Designing a minibinder against a Ruegeria excisionase-family DNA-binding domain

The target is an excisionase-family DNA-binding domain from Ruegeria: MSAPIPTPNQSSDLSVKETCRELQVSPSTVWRWLGSGELSGYKTGRVTRIDRASIDAFKARNRIQPSEASDAA

The starting design is a helical minibinder of 78 residues: SALAIVDYYLDLFLYYQDQEGGEEKAREALKGLRALYREFLRLAAENGDSAELYEATDVLKNFINWVKDYDDDADDDD

Predicted structure:
Amino acid sequence: MSAPIPTPNQSSDLSVKETCRELQVSPSTVWRWLGSGELSGYKTGRVTRIDRASIDAFKARNRIQPSEASDAA
Amino acid sequence: SALAIVDYYLDLFLYYQDQEGGEEKAREALKGLRALYREFLRLAAENGDSAELYEATDVLKNFINWVKDYDDDADDDD
């Protein structure tokens, strides 16, 4: 039975600092979301990386419903 | 405030971790964060919780758990 832990992919995953900038939040907020499981990450040696997929899932989860916005075009 | 102090040290840690040759200063910031965590635990035990202290302590707890291998990799190899 294989573990569901994904292989690290450094080409698109973000550092904590980059995550703060992309999401416009403080470092304490990012660490809180890692602890609560709203974001997922891993360590590569001494560096913490946040999964690109988890950032995309976070944005999708908090996205404004587009059905009303589609009128404006 | 307690969260502002935590964010100050977190910013230092992240800044120096990203710098070439910044390992020693990143470790210094980590030491500061661990000391701050112990102090906040002590204050909560002596004076009771507040929402601000609880939140700052919880952030520190999560951070320290995420980086606990940092000291192992850097230091203790005997």

The site on the target has a helical part, where Pro27, Ser28, Trp31, Arg32, Leu34 and Gly35 are joined by Val16 and Lys17, and a strand-and-loop part that includes Lys43, Arg46 and Thr48. It offers nonpolar surface along with several positive charges. The binder's first helix lies against target Pro27 and Ser28, its second reaches target Arg46, and its third runs across target Trp31.

All structures and changes in binding described here are computed, and none is measured. Each candidate is made from the best design so far, called the reference, and compared with it. Mutations are always in the binder.

With W66V in place, the starting design is predicted to be outperformed as a binder. Binder Trp66, in the third helix, rests against target Trp31, Leu34, Gly41 and Thr48, whereas the much smaller valine meets target Lys43. Binder Asp7 also settles against target Ser28. Giving up so much contact looks costly, but the bulky indole may have kept the helices from seating well. W66V is carried forward.

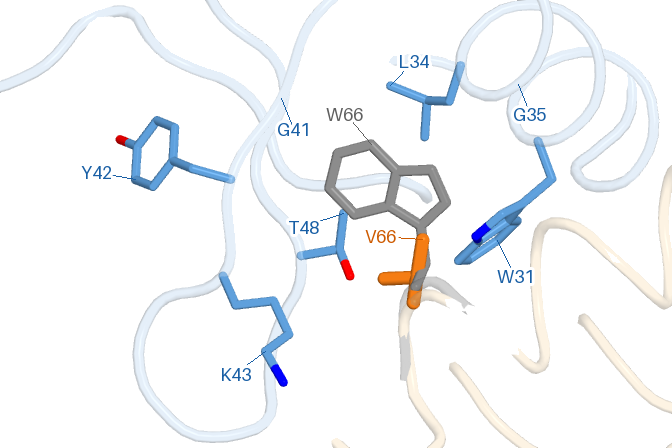
W66V, with the old side chain in gray, the new one in orange, and target residues including Trp31, Leu34, Lys43 and Thr48 in blue. Only one of the repeated predictions is pictured each time, with dashes for its possible hydrogen bonds; the description keeps to bonds found in a majority of the models.

The N62L candidate is set against this new reference, and its predicted binding is better. In the third helix, binder Asn62 touches target Gly35, while leucine reaches target Trp31 and Leu34. Leucine is close to asparagine in size but nonpolar, which probably suits these hydrophobic neighbours. Although binder Leu10 loses its contact with target Trp31, N62L joins the reference.

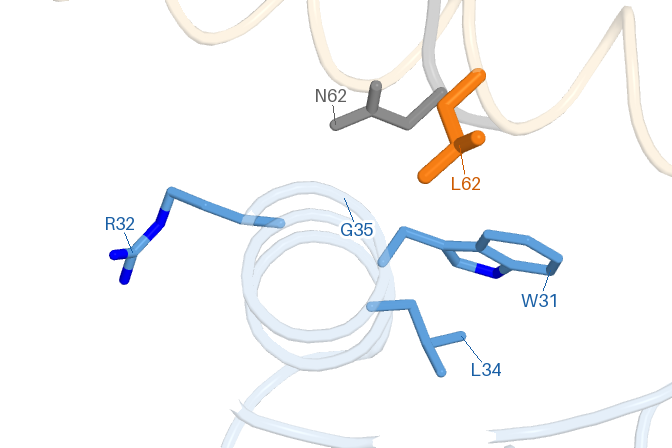
N62L beside target Trp31, Arg32, Leu34 and Gly35.

For L10M with V59I, the modelled affinity seems about the same as the reference's. Methionine in the first helix keeps leucine's contacts with target Pro27 and Ser28 and extends to Trp31. Isoleucine in the third helix lies against target Ser28 and Arg32, just as valine does. Binder Arg27 also ceases to sit near the like charge of target Arg46. These apparent gains bring no clear benefit, and neither mutation is kept.

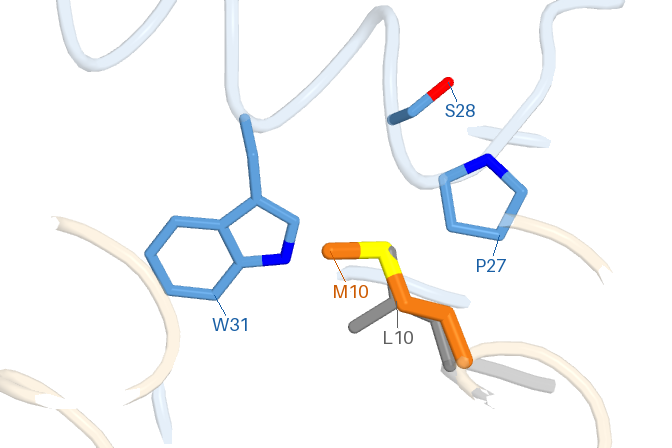
L10M beside target Pro27, Ser28 and Trp31.

Introducing E55Q and F63K into the binder sharply lowers its predicted affinity. In the reference's third helix, Glu55 forms a salt bridge with target Arg32, and Phe63 leans on target Trp31. The candidate cannot be placed reliably on the target, so its contacts are unknown. Neutralizing the acid and putting a charge in place of an aromatic ring could each do harm, and their effects cannot be separated here. Both are discarded.

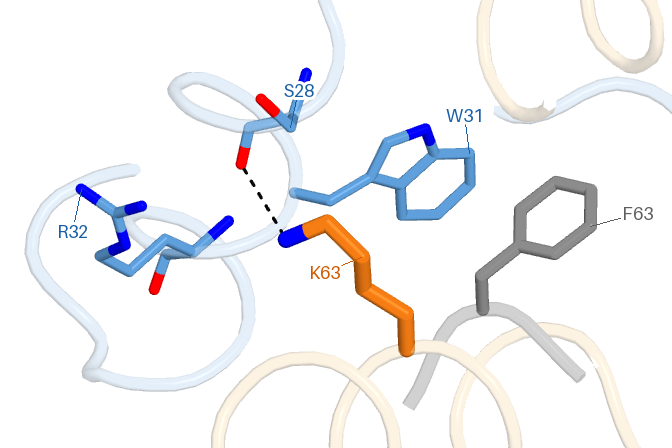
F63K with target Ser28, Trp31 and Arg32.

L3F gives a binder expected to be on par with the reference. Binder Leu3, near the start of the first helix, only grazes target Ser28, and phenylalanine makes fuller contact with it. A ring laid on a small polar side chain probably buries little useful surface. Leucine stays.

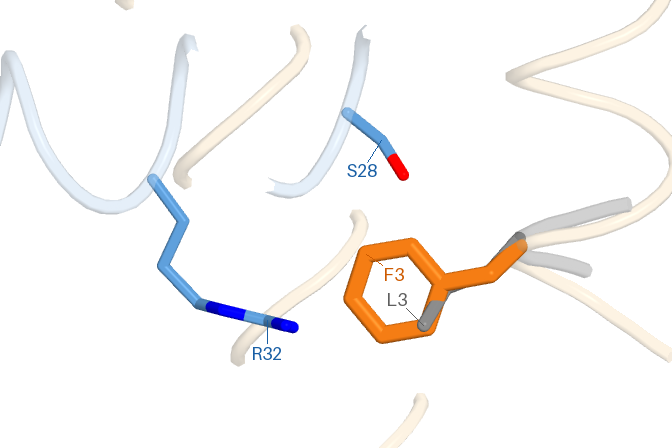
L3F near target Ser28 and Arg32.

The candidate combining L10M and E23D has a computed affinity similar to the reference's. Methionine again reaches target Trp31. In the second helix, shortening binder Glu23 to aspartate breaks its salt bridge with target Arg46, and elsewhere binder Asp7 sits less snugly on target Ser28. Either gains and losses cancel or none matters much. The reference is unchanged.

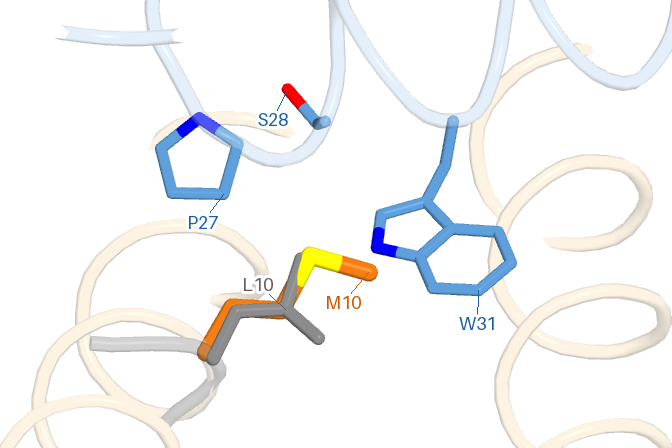
L10M, from the pairing with E23D, beside target Pro27, Ser28 and Trp31.

If Q17L and V66A go ahead, the reference is predicted to remain by far the better binder. Binder Gln17, in the first helix, hydrogen bonds to the backbone of target Arg46 and touches Val47. Binder Val66 by now contacts target Trp31 and Lys43, with a backbone hydrogen bond to the latter. No dependable bound arrangement emerges for the candidate. Leucine cannot supply the glutamine's hydrogen bond, and alanine may be too small to fill the valine's space, so either could be responsible. Neither is kept.

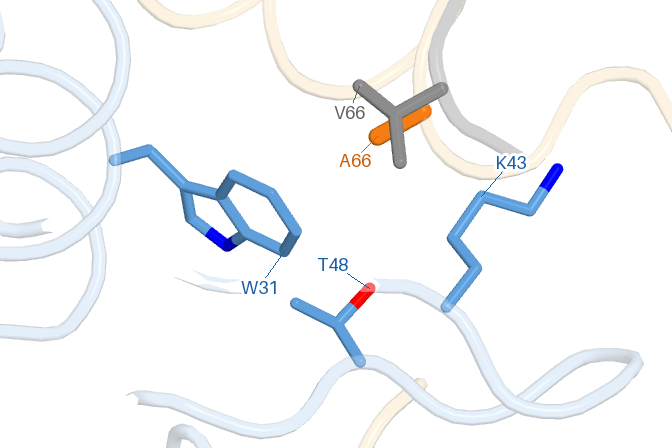
V66A with target Trp31, Lys43 and Thr48.

Y15F with L62N is weighed against the reference, and its modelled binding is worse. In the first helix, binder Tyr15 brushes target Lys17, and phenylalanine holds no lasting contact. Restoring binder Asn62 trades target Trp31 and Leu34 for Gly35, while binder Leu10 regains target Trp31. Since N62L helped on its own, its reversal is the likelier cause. The pair is dropped.

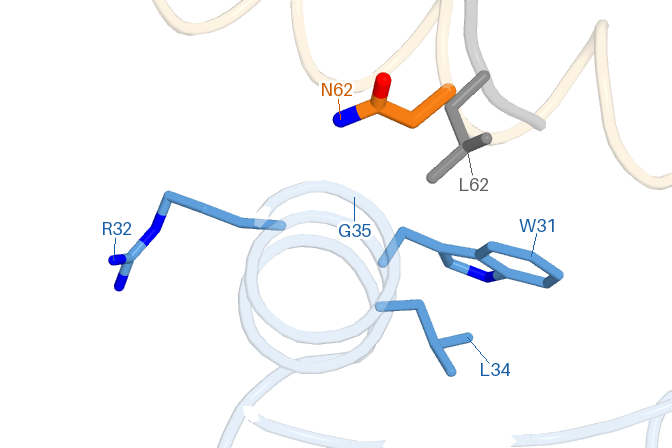
L62N beside target Trp31, Arg32, Leu34 and Gly35.

The predicted affinity of Y15K appears to equal that of the reference. Lysine, like the tyrosine it replaces, scarcely reaches target Lys17. Like charges might be expected to repel, but flexible side chains at the edge of an interface can presumably keep apart. The binder retains Tyr15.

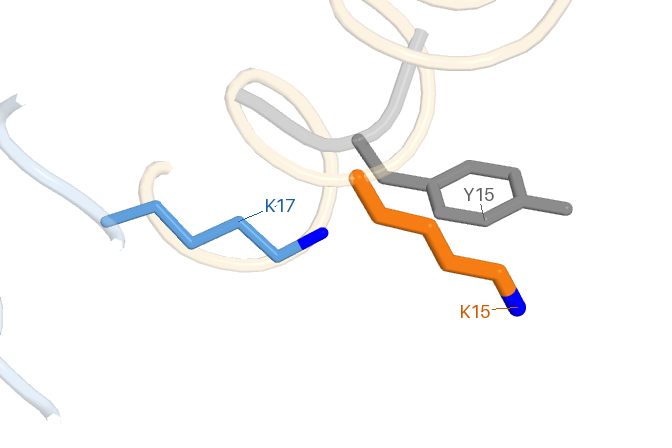
Y15K near target Lys17.

Introducing V59Q greatly lowers the binder's computed affinity. Binder Val59 nestles against target Ser28 and Arg32, and with glutamine there the binder finds no convincing position on the target. This mutation comes alone, so the loss belongs to it. A longer, polar side chain probably fits poorly in a space that takes a compact, branched hydrocarbon, even though the neighbouring target residues are polar. Valine stays.

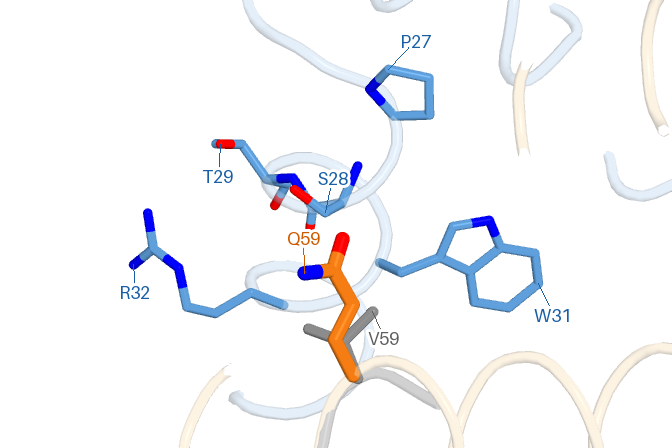
V59Q laid onto the reference's pose, with target Pro27, Ser28, Thr29, Trp31 and Arg32.

Y15H is expected to bind about as tightly as the reference. Histidine has the same glancing contact with target Lys17 as tyrosine. With tyrosine, lysine and histidine all faring alike, binder position 15 seems to contribute little. The mutation is not adopted.

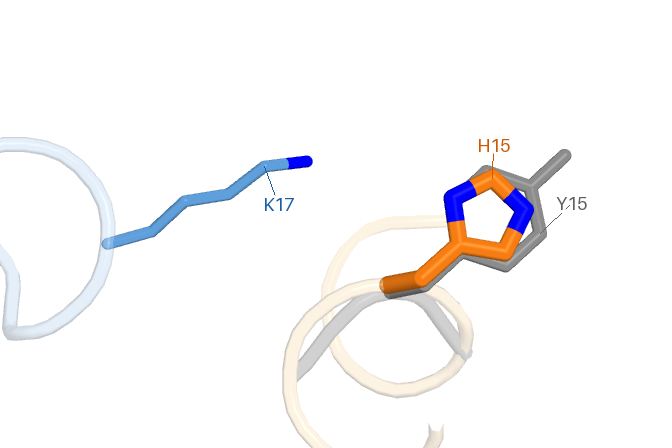
Y15H near target Lys17.

For D7N with V67N, predicted affinity is higher than the reference's. Binder Asp7, in the first helix, hydrogen bonds to target Ser26 and to both the side chain and backbone of Ser28. Asparagine keeps the bonds to Ser28, but loses the close packing there and the bond to Ser26. In the third helix, binder Val67 has no stable contact, while asparagine lightly brushes target Trp31, Lys43 and Arg46. These contacts do not explain the gain, and neither mutation can claim it alone. Both are carried forward.

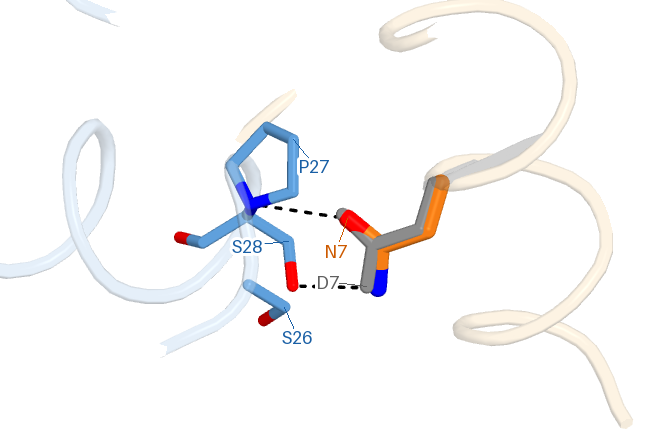
D7N beside target Ser26, Pro27 and Ser28.

If N67F and Y70R are made together, the reference is predicted to be much the stronger binder. Binder Asn67 sits at the fringe of the site, and Tyr70, a turn further along, lies against target Arg46. The candidate yields no trustworthy complex. Arginine may be repelled by target Arg46, phenylalanine may crowd the interface, or both may happen. The reference stands.

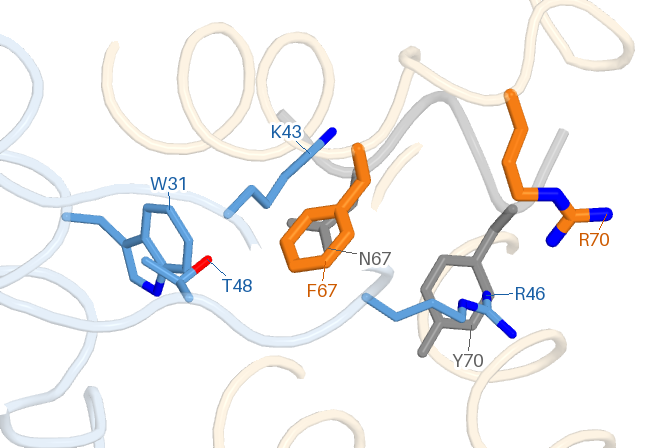
N67F and Y70R with target Trp31, Lys43, Arg46 and Thr48.

L10M alone is compared with the reference, and its computed binding is equivalent. Methionine once more adds target Trp31 to the contacts with Pro27 and Ser28, and binder Val59 now touches that tryptophan too. As the earlier pairings suggest, more contact need not mean tighter predicted binding. Leucine is retained.

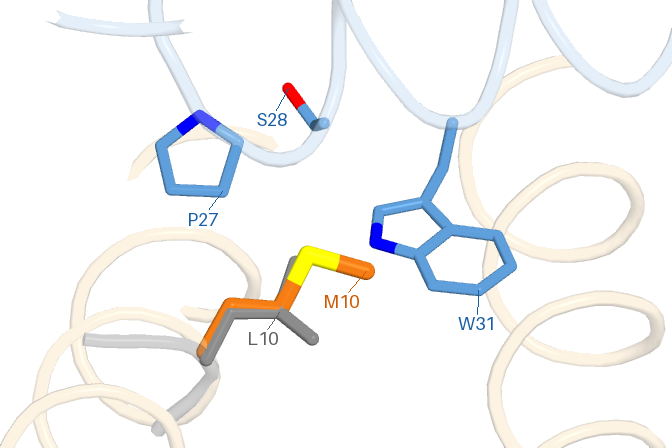
L10M as a single mutation, beside target Pro27, Ser28 and Trp31.

D73K seemingly leaves the modelled affinity where it is. Binder Asp73, late in the third helix, lies against target Arg46 and forms a salt bridge with it, whereas lysine makes no persistent contact. Binder Asn7 meanwhile draws closer to target Ser28. The bridge may be worth little because water competes for exposed charges. Aspartate stays.

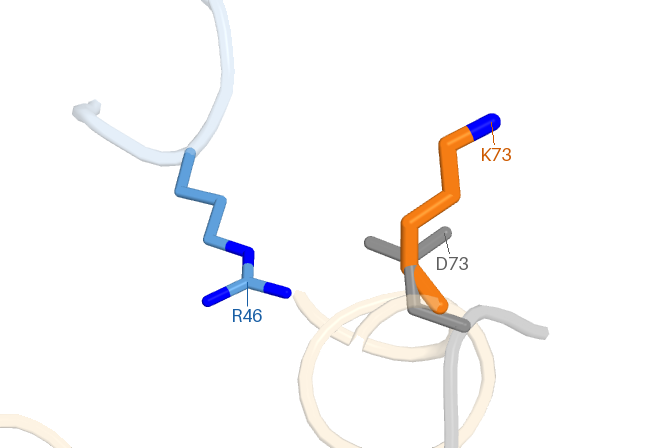
D73K near target Arg46.

Introducing D11N and T57V raises the binder's predicted affinity. In the first helix, binder Asp11 hardly meets target Pro27, while asparagine rests against it. Binder position 57, in the third helix, stays clear of the target as either threonine or valine. Elsewhere, binder Asn7 closes onto target Ser28, and binder Asp73 gains a salt bridge with target Lys43. A neutral amide may be easier than a charge to bury beside proline, and valine might steady the binder's fold, but the credit cannot be divided. Both enter the reference.

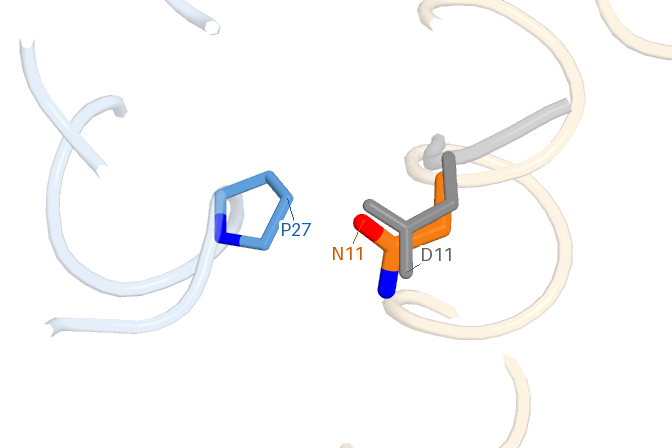
D11N beside target Pro27.

V59I alone gives a binder predicted to be level with the reference. Isoleucine covers target Ser28 and Arg32 as valine does. Taken with V59Q, this suggests that the position has room for an extra carbon when the side chain stays branched and nonpolar. The reference keeps valine.

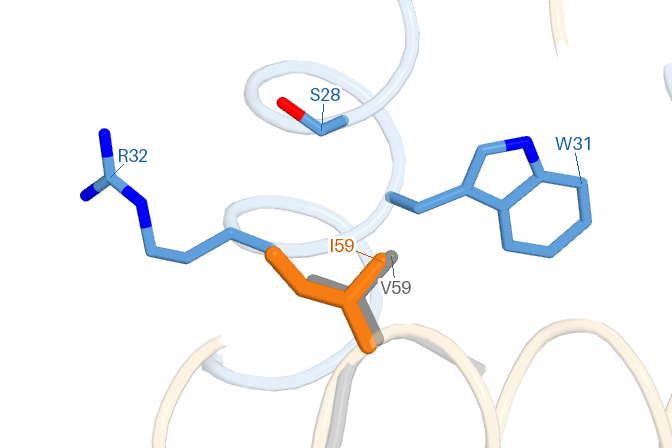
V59I beside target Ser28, Trp31 and Arg32.

The candidate carrying E55D and D69P has lower computed affinity than the reference. Shortening binder Glu55 removes both its packing and its salt bridge with target Arg32. Binder Asp69 has no regular partner on the target, and proline there only skims target Lys43, which loses its salt bridge with binder Asp73. Aspartate may lack the necessary reach, and proline may distort the third helix. Neither effect is isolated, and neither mutation is kept.

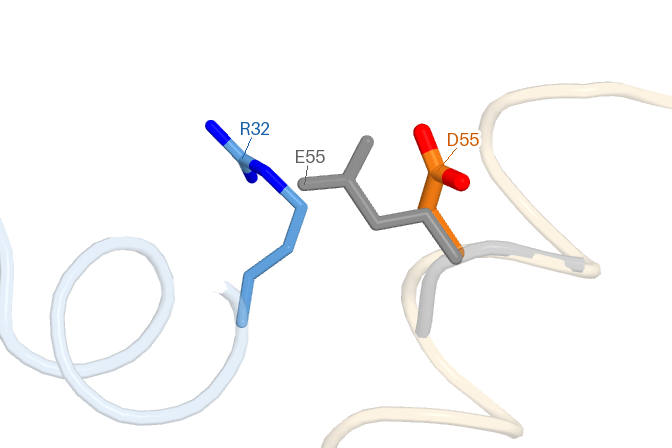
E55D near target Arg32.

The best design overall carries D7N, D11N, T57V, N62L, W66V and V67N. It is predicted to bind far better than the starting design, and its interface is modelled with confidence.

Its sequence is: SALAIVNYYLNLFLYYQDQEGGEEKAREALKGLRALYREFLRLAAENGDSAELYEAVDVLKLFINVNKDYDDDADDDD

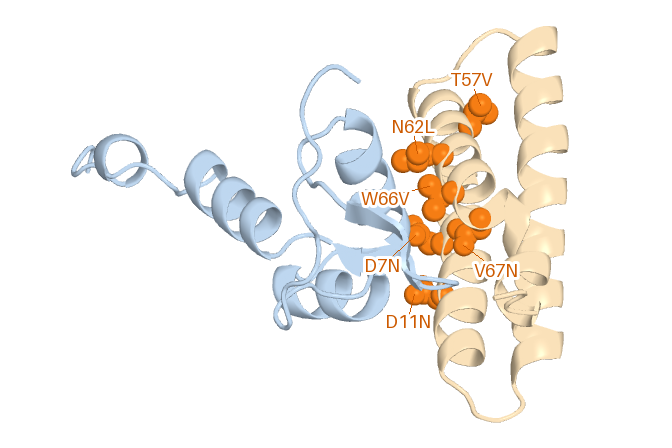
The whole final complex, with the target in pale blue, the binder in pale orange, and the side chains that differ from the start as orange spheres.

Against this target, the predictions favor a nonpolar face on the binder's third helix. Binder Leu62, Phe63 and Val66 gather around target Trp31, with leucine preferred to asparagine at 62 and valine to tryptophan at 66. Binder position 59 takes valine or isoleucine against target Ser28 and Arg32. On the binder's first helix, leucine or methionine at 10 and the unvaried Leu14 cover target Pro27. Neutral amides at binder positions 7 and 11 meet target Ser28 and Pro27, though each was favored only alongside another mutation.

Around this centre, the favored design pairs binder Glu55 with target Arg32 and binder Asp18 with target Lys17, and holds target Arg46 with binder Gln17 and Tyr70. None of these was varied alone. Binder positions 3, 15, 23 and 73 appear more forgiving.

The predictions argue most directly against glutamine at binder position 59 and a return to Asn62 or Trp66. They also disfavor the pairs E55Q with F63K, Q17L with V66A, N67F with Y70R, and E55D with D69P. By inference, it is best to avoid positive charge at binder positions 63 and 70, a shortened or neutralized acid at 55, and proline within the third helix.